One tyrosine stood out at this site, offering an aromatic face to lean against and a hydroxyl for hydrogen bonding. It belonged to our target, a PD-(D/E)XK nuclease domain-containing protein from Meiothermus.

The target sequence: MPPKTGSGKTFENILATALKTSGYGFCRQVRVPGALAGRQHVLDFVVTQPKQVLISVKWQGTSGTTEEKIPFEVIRLSDLIRRGNITAFCQKDQITLSAQKAYIVLAGNGWSLKDWYVKGGLHEFLPGCSNIRILDFYDFMNMVNSRSI

The starting binder, a 93-residue minibinder: MKPFEEMTDEELKERIKYLVDKLVNAIKDKKVKEEFKKALKAVGKDPSEENLEKLNTIAYKLKFVPGIISPKEAIDLMEILYDFPDLAEVLNQ

The two are predicted to dock like this:
Amino acid sequence: MPPKTGSGKTFENILATALKTSGYGFCRQVRVPGALAGRQHVLDFVVTQPKQVLISVKWQGTSGTTEEKIPFEVIRLSDLIRRGNITAFCQKDQITLSAQKAYIVLAGNGWSLKDWYVKGGLHEFLPGCSNIRILDFYDFMNMVNSRSI
Amino acid sequence: MKPFEEMTDEELKERIKYLVDKLVNAIKDKKVKEEFKKALKAVGKDPSEENLEKLNTIAYKLKFVPGIISPKEAIDLMEILYDFPDLAEVLNQ
């Protein structure tokens, strides 16, 4: 009997609806061929209107190793913001990344370190990454609704 | 409450019923309530991506009407219906 599993795509769909309903312009699954160390990175969302913002949605329904990947995502997003003026692709359309901030949004109930991440615990070890904010999914949805992202 | 991934189908169906009842009862405007119920029925008959998106749009808008339940409960309903669409049949009752 296969175990029940949630999906990170589900939370991406919920967020996409919120962004659309709140009137943001955005792209999903944005390819960045020349990201950190010349490697491709795929951004879950790039808000393009009214102002550019990078968004990574991470899902963990039960305990696992995804929690350990958050520091590397902070570094990857920080690299994109620090370099600026980076070529990326919204499907086949070329766009230029110039975002000044990014969010990592923690979805699902499996995050044992959620509170530590959200309260800036990681940023004490990575002080140059303050432009990357880690949020709980529900708090981020409230920011989308108030158009304060 | 345990993660939805650890719940049985019957526990999830009861959770859906609870969330729907709570959301519907919080809606005071009769026309808005009927619109929400109509979207729920459509998902119950066919939990397609299109019908789930329409329901999600209405649920999202309702979170910001004064006196509506917390955003978490609306998001929980949509999470369950997206992850376990076969359980949407409970909405046909």
């Amino acid at each position: 009997m296969p175990p029940k599993t949630g999906s990170g795509k589900t939370f991406e769909n919920i967020l996409a609806t919120a962004l659309k309903t709140s009137g943001y312009g955005f792209c999903r699954q944005v390819r960045v061929p020349g990201a950190l160390a010349g490697r491709q990175h795929v951004l879950d969302f790039v808000v393009t209107q009214p102002k550019q913002v990078l968004i990574s949605v991470k899902w963990q329904g039960t305990s696992g190793t995804t929690e350990e990947k958050i520091p590397f995502e902070v570094i990857r997003l920080s690299d994109l913001i620090r370099r600026g003026n980076i070529t990326a692709f919204c499907q086949k359309d070329q766009i230029t990344l110039s975002a000044q901030k990014a969010y990592i949004v923690l979805a699902g109930n499996g995050w044992s370190l959620k509170d530590w991440y959200v309260k800036g615990g990681l940023h004490e070890f990575l002080p140059g990454c303050s432009n990357i904010r880690i949020l709980d999914f529900y708090d981020f949805m409230n920011m989308v609704n108030s158009r304060s992202i | 409450m345990k993660p939805f991934e650890e719940m049985t189908d019957e526990e999830l169906k009861e959770r859906i019923k609870y969330l729907v009842d709570k959301l519907v009862n919080a809606i005071k405007d009769k026309k808005v309530k009927e619109e929400f119920k109509k979207a729920l029925k459509a998902v119950g008959k066919d939990p397609s991506e299109e019908n789930l998106e329409k329901l999600n749009t209405i649920a999202y808008k309702l979170k910001f009407v004064p006196g509506i339940i917390s955003p978490k409960e609306a998001i929980d309903l949509m999470e369950i219906l997206y992850d376990f669409p076969d359980l949407a049949e409970v909405l046909n009752q």

That tyrosine was the target's Y138. The binder laid its third and fourth helices across it and the neighbouring helical surface, and also reached the target's N-terminal loop. All structures and outcomes here were computed, and none was confirmed by experiment. Each design mutated the best binder so far, which we'll call the reference.

## Design 1: L12→A

With L12→A, the binder was predicted to grip the target about the same. The first-helix leucine had rested against target K4, and alanine made no lasting contact, so that touch seemed dispensable. We kept the starting binder.

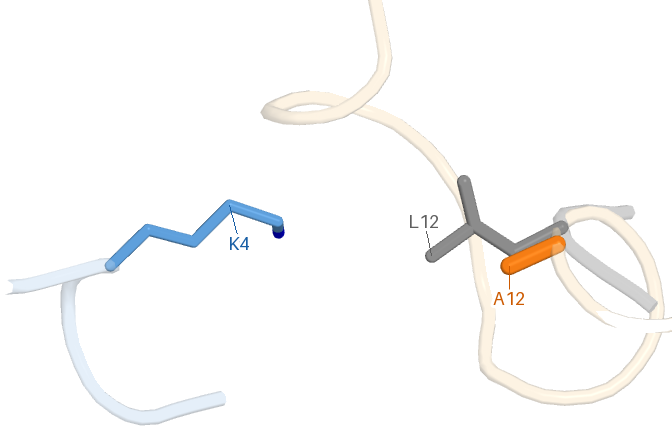
L12→A near target K4, with the old side chain gray, the new one orange and target residues blue. In every panel, a dashed line is a polar contact in that particular model; the text goes by what most predictions agree on, which may be fewer bonds.

## Design 2: N56→Q

Under N56→Q, the modelled interface became far stronger. In the third helix, asparagine had touched and hydrogen-bonded to target T17. Glutamine, one carbon longer, lay against both T17 and I14 and bonded to the I14 backbone instead. That extra reach probably explained the gain, and this became the reference.

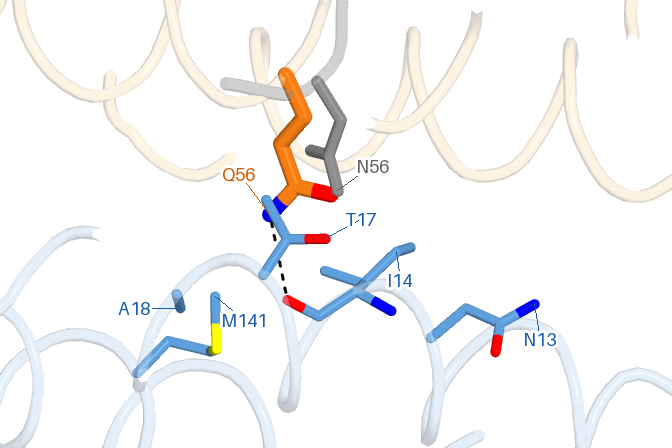
N56→Q with target I14, T17 and A18.

## Design 3: T57→I

Relative to the reference, T57→I seemed to disfavor complex formation in the prediction. Both side chains only grazed target T17 and T21, so the contacts left the loss unexplained. Threonine stayed.

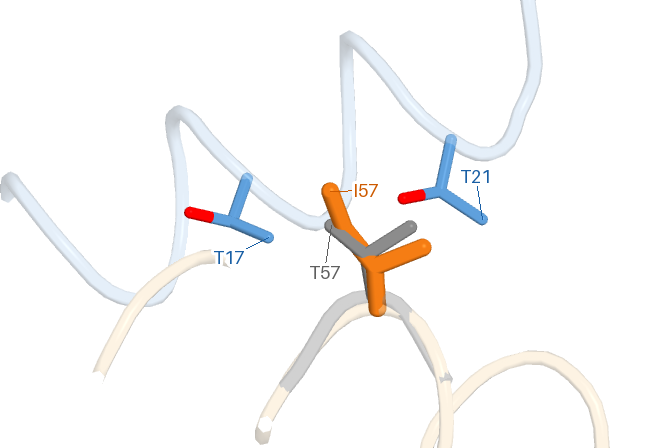
T57→I beside target T17 and T21.

## Design 4: E79→R

With E79→R, binding was expected to increase. The fourth-helix glutamate had leaned on target F11. Arginine kept that contact, added I14 and hydrogen-bonded to Y138. Its long stem and polar tip apparently suited this partly greasy patch, and we carried it forward.

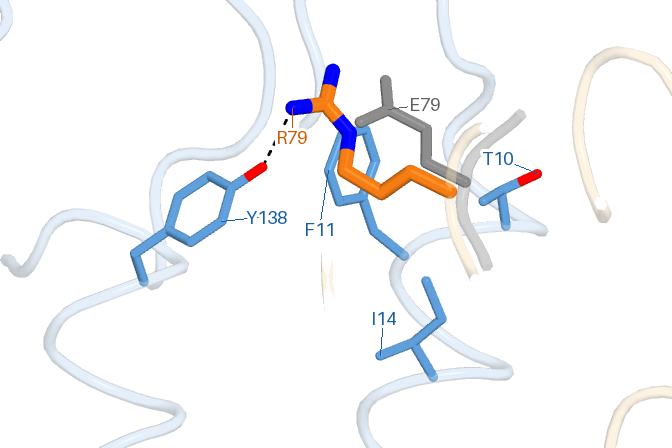
E79→R among target F11, I14 and Y138.

## Design 5: Q56→F, R79→D, Y82→N, D83→E

Taking on Q56→F, R79→D, Y82→N and D83→E brought a large predicted loss of binding. No reliable arrangement of the complex emerged. The original residues had covered the target from G6 to T17, with binder Y82 against T10, N13 and I14, but we couldn't blame any single mutation. The reference stood.

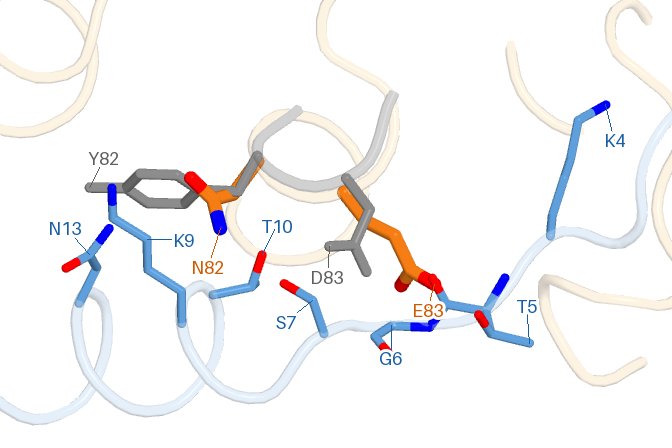
D83→E and Y82→N, laid onto the earlier design's pose, near target S7, T10 and N13.

## Design 6: E49→Q

With E49→Q, the computed grip was much worse. The third-helix glutamate had formed a salt bridge with target K9, whereas neutral glutamine merely brushed N13. Binder E53 also lost its bridge to target K20. Charge pairing seemed important here, and E49 stayed.

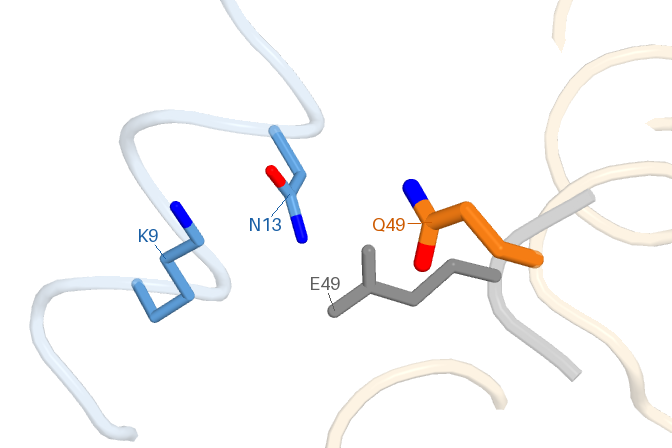
E49→Q with target K9 and N13.

## Design 7: D83→E

Under D83→E, the predicted interface became far weaker. Aspartate, in the fourth helix, had nestled against target G6 and T10, hydrogen-bonding to T10 and the S7 backbone. Glutamate still bonded to S7 and T10, but lost the backbone bond and the close fit. With the charge unchanged, length was the likely problem, and we kept aspartate.

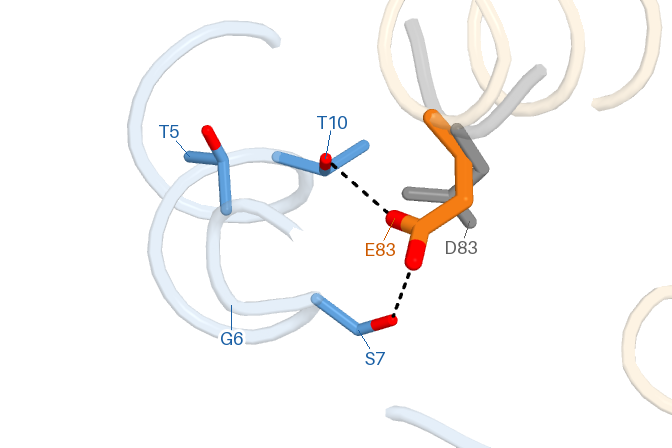
D83→E beside target G6, S7 and T10.

## Design 8: T8→V, Y60→K, D76→E, F84→D

Together, T8→V, Y60→K, D76→E and F84→D strongly disfavored the modelled complex. The binder had no dependable placement. Previously, Y60 had covered target A18, T21, M141 and N145, D76 had bonded to Y138, F84 had touched K4, and T8 had hardly participated. Swapping rings for charges may have hurt, though nothing isolated that. We discarded all four.

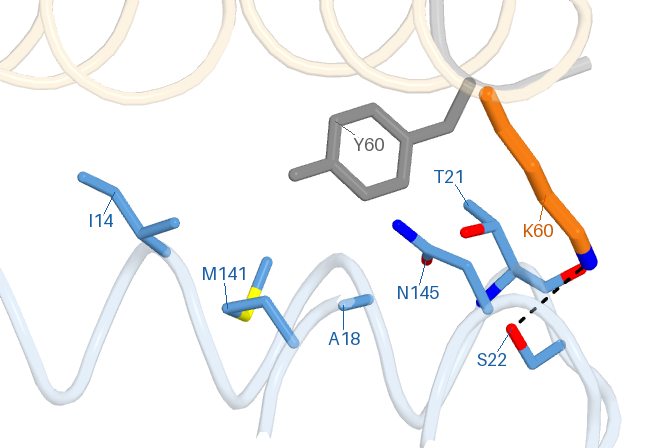
Y60→K near target A18, T21, M141 and N145.

## Design 9: T57→K

With T57→K, binding was expected to fall sharply. Where threonine had skimmed target T17 and T21, lysine brought a positive charge close to K20. Repulsion plausibly contributed, although uncharged isoleucine had also lost ground, so charge wasn't the whole story at this position. Threonine remained.

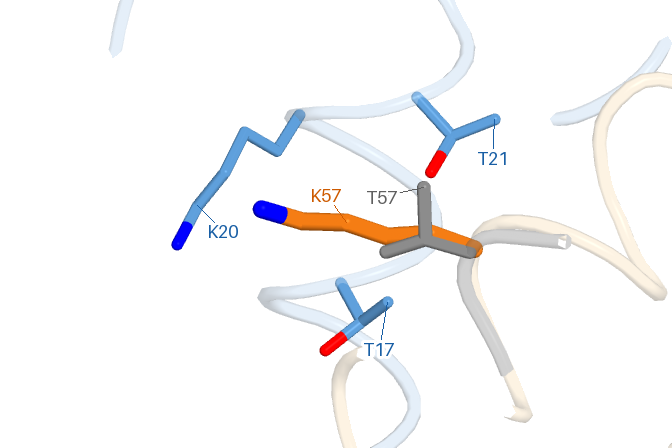
T57→K with target T17, K20 and T21.

## Design 10: M78→K

Adopting M78→K meant a large predicted loss of binding. The fourth-helix methionine had sat against target I14, and the lysine variant yielded no trustworthy complex. A charge was probably unwelcome against that hydrophobic side chain, so we kept methionine.

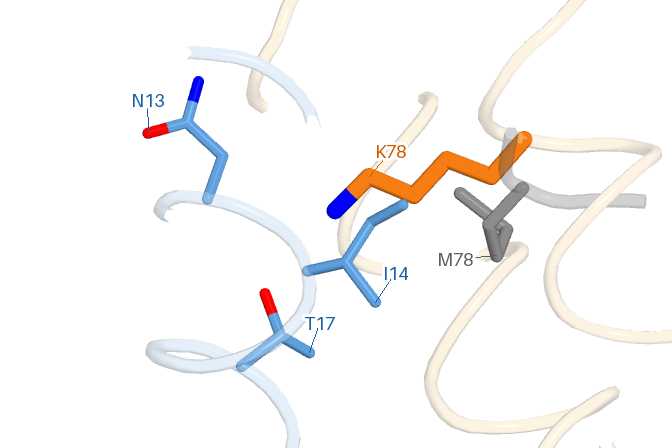
M78→K near target N13, I14 and T17.

## Design 11: Q56→L

With Q56→L, the modelled grip was far poorer. Leucine still touched target I14 and T17, but could not hydrogen-bond to the I14 backbone, and binder M78 slipped off I14 too. Hydrophobic contact alone apparently couldn't replace the amide. Glutamine stayed.

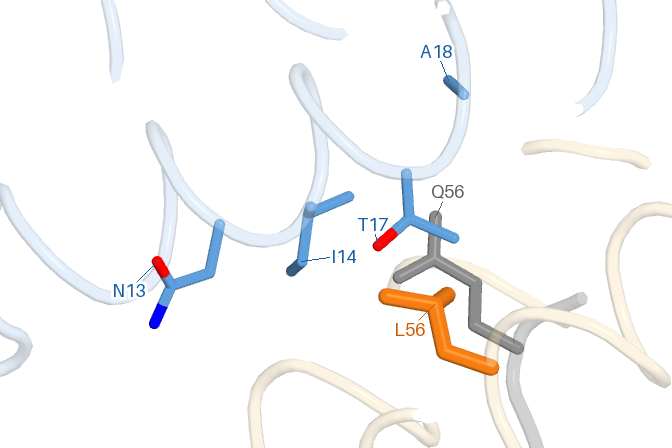
Q56→L with target I14 and T17.

## Design 12: E5→Y, Y60→F

Under E5→Y and Y60→F, the computed interface became stronger. In the binder's opening loop, glutamate had touched target K4 and T5 and bonded to N109, while tyrosine only skirted that area. In the third helix, phenylalanine kept target A18 and M141 but gave up T21 and N145. Elsewhere, binder E49 bonded to target N13, and binder K61 met T21. A nonpolar ring may have suited A18 and M141, but the credit couldn't be divided. Both mutations entered the reference.

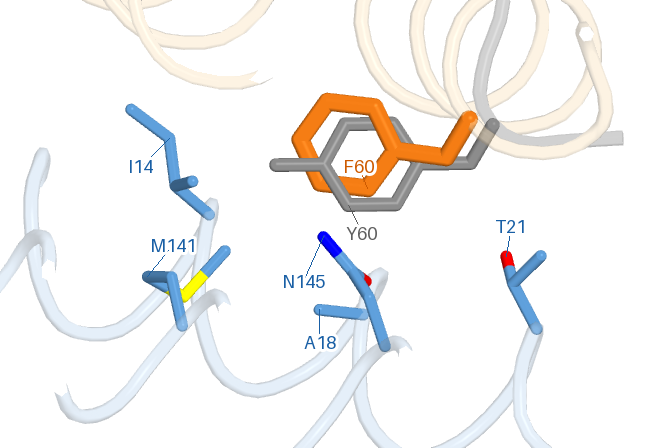
Y60→F among target A18, T21, M141 and N145.

## Design 13: E35→K, P71→M, A74→K, F84→Y

Relative to the reference, E35→K, P71→M, A74→K and F84→Y seemed to favor the predicted complex. Methionine, in the fourth helix, lay against target N142 and N145, where proline had scarcely reached N142. Loop residue 84 moved from target K4 to M1, P2 and P3, hydrogen-bonding to the M1 backbone. Positions 35 and 74 made no lasting target contact before or after. The wider footprint plausibly helped, though no mutation was tested alone, and all four went forward.

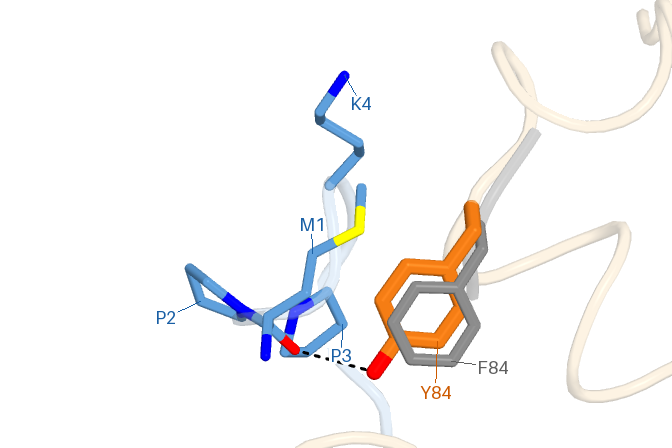
F84→Y beside target M1, P2, P3 and K4.

## Design 14: Q56→M, M71→R

With Q56→M and M71→R, binding was expected to drop steeply. No credible complex formed in the model. Methionine lacked the amide that had bonded to the target's I14 backbone, and arginine put a charge where M71 had met N142 and N145. Either could have been responsible, and we kept neither.

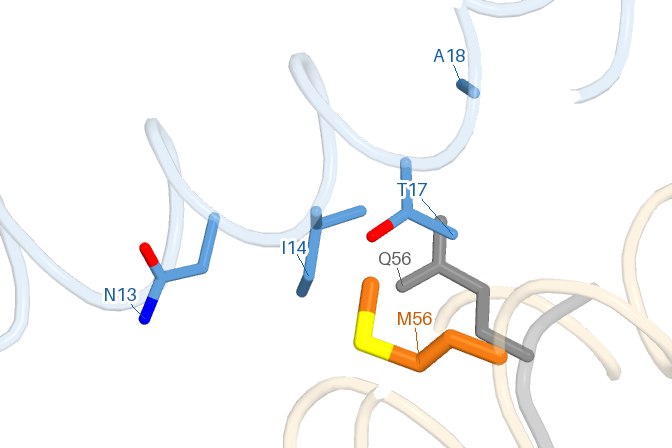
Q56→M, laid onto the earlier design's pose, near target I14 and T17.

## Design 15: Q56→N, R79→E

Taking on Q56→N and R79→E gave a large predicted loss of binding. Both restored starting residues. Asparagine retreated to target T17, while glutamate touched T10 and F11 without bonding to Y138. Neither reached I14, which fit our reading of the earlier gains. The reference held.

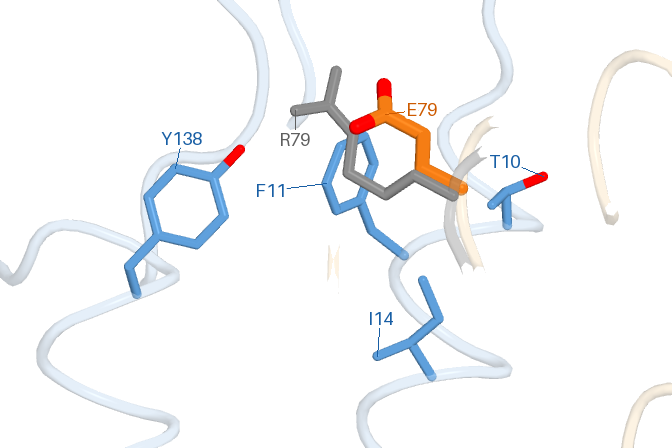
R79→E with target T10, F11, I14 and Y138.

## Design 16: Q56→L, D83→Y

With Q56→L and D83→Y, the predicted grip was much worse. Leucine again lacked the bond to the target's I14 backbone. Aspartate had by now been hydrogen-bonding to target T5, S7 and T10, and through its backbone to K4, whereas bulky tyrosine only leaned on S7. Leucine had been costly alone, so tyrosine's share was uncertain. Both were dropped.

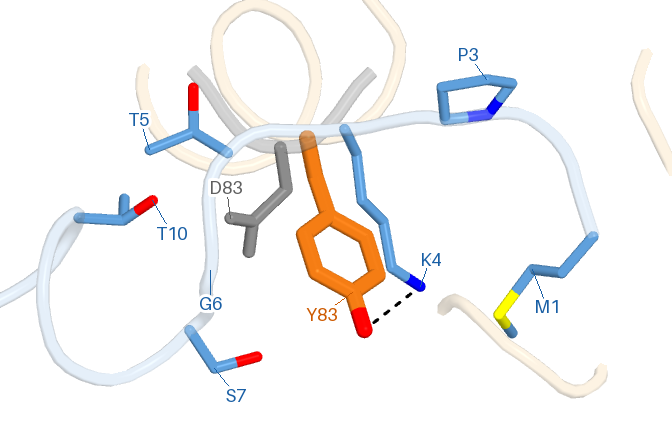
D83→Y near target K4, T5, S7 and T10.

## Design 17: Q56→N

Under Q56→N alone, the modelled interface became weaker. The shorter amide touched target T17 but lost I14 and its backbone bond. The decline was milder than in design 15, suggesting that removing R79 had carried its own cost. We kept glutamine.

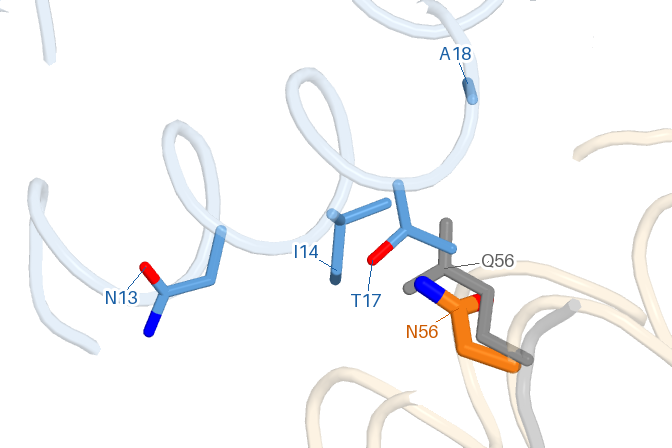
Q56→N with target I14 and T17.

## Design 18: K72→R

In the prediction, K72→R seemed to leave complex formation essentially unaffected. Both long, positive side chains rested against target Y138 from the fourth helix, and arginine added nothing evident. Lysine stayed.

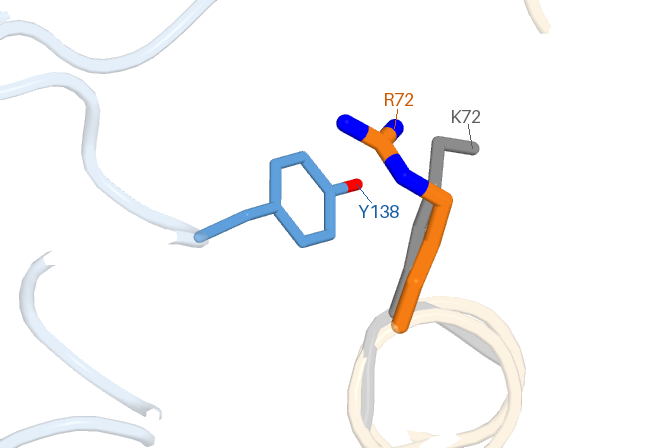
K72→R beside target Y138.

## What this target wanted

The best binder overall was design 13, with a confidently modelled interface and far better predicted binding than the start. It carried E5→Y, E35→K, N56→Q, Y60→F, P71→M, A74→K, E79→R and F84→Y.

Its sequence: MKPFYEMTDEELKERIKYLVDKLVNAIKDKKVKEKFKKALKAVGKDPSEENLEKLQTIAFKLKFVPGIISMKEKIDLMRILYDYPDLAEVLNQ

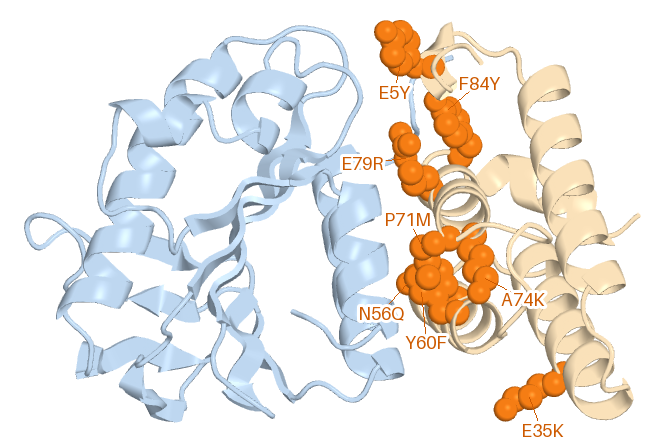
The final complex, with the target pale blue, the binder pale orange and side chains that differ from the start as orange spheres.

The predictions favored a binder gathered around target I14. That meant glutamine at 56, long and polar enough to bond to the backbone, uncharged methionine at 78, and arginine at 79, spanning target F11, I14 and Y138. Around this core, they favored a short aspartate at 83 for target T5, S7 and T10, and glutamate at 49 opposite K9.

Other contacts had less direct support. Binder F60 and I75 covered the hydrophobic surface around target M141, binder Y82 lay along T10, N13 and I14, and binder D76 bonded to Y138. The binder's M71 and Y84 extended the edges, but arrived with other mutations. Position 12 tolerated alanine, and 72 took either lysine or arginine.

The changes to avoid, by these predictions, were shortening or removing the amide at 56, putting lysine at 78, lengthening 83, neutralizing 49, and replacing T57 with isoleucine or, especially, with a lysine beside the target's K20.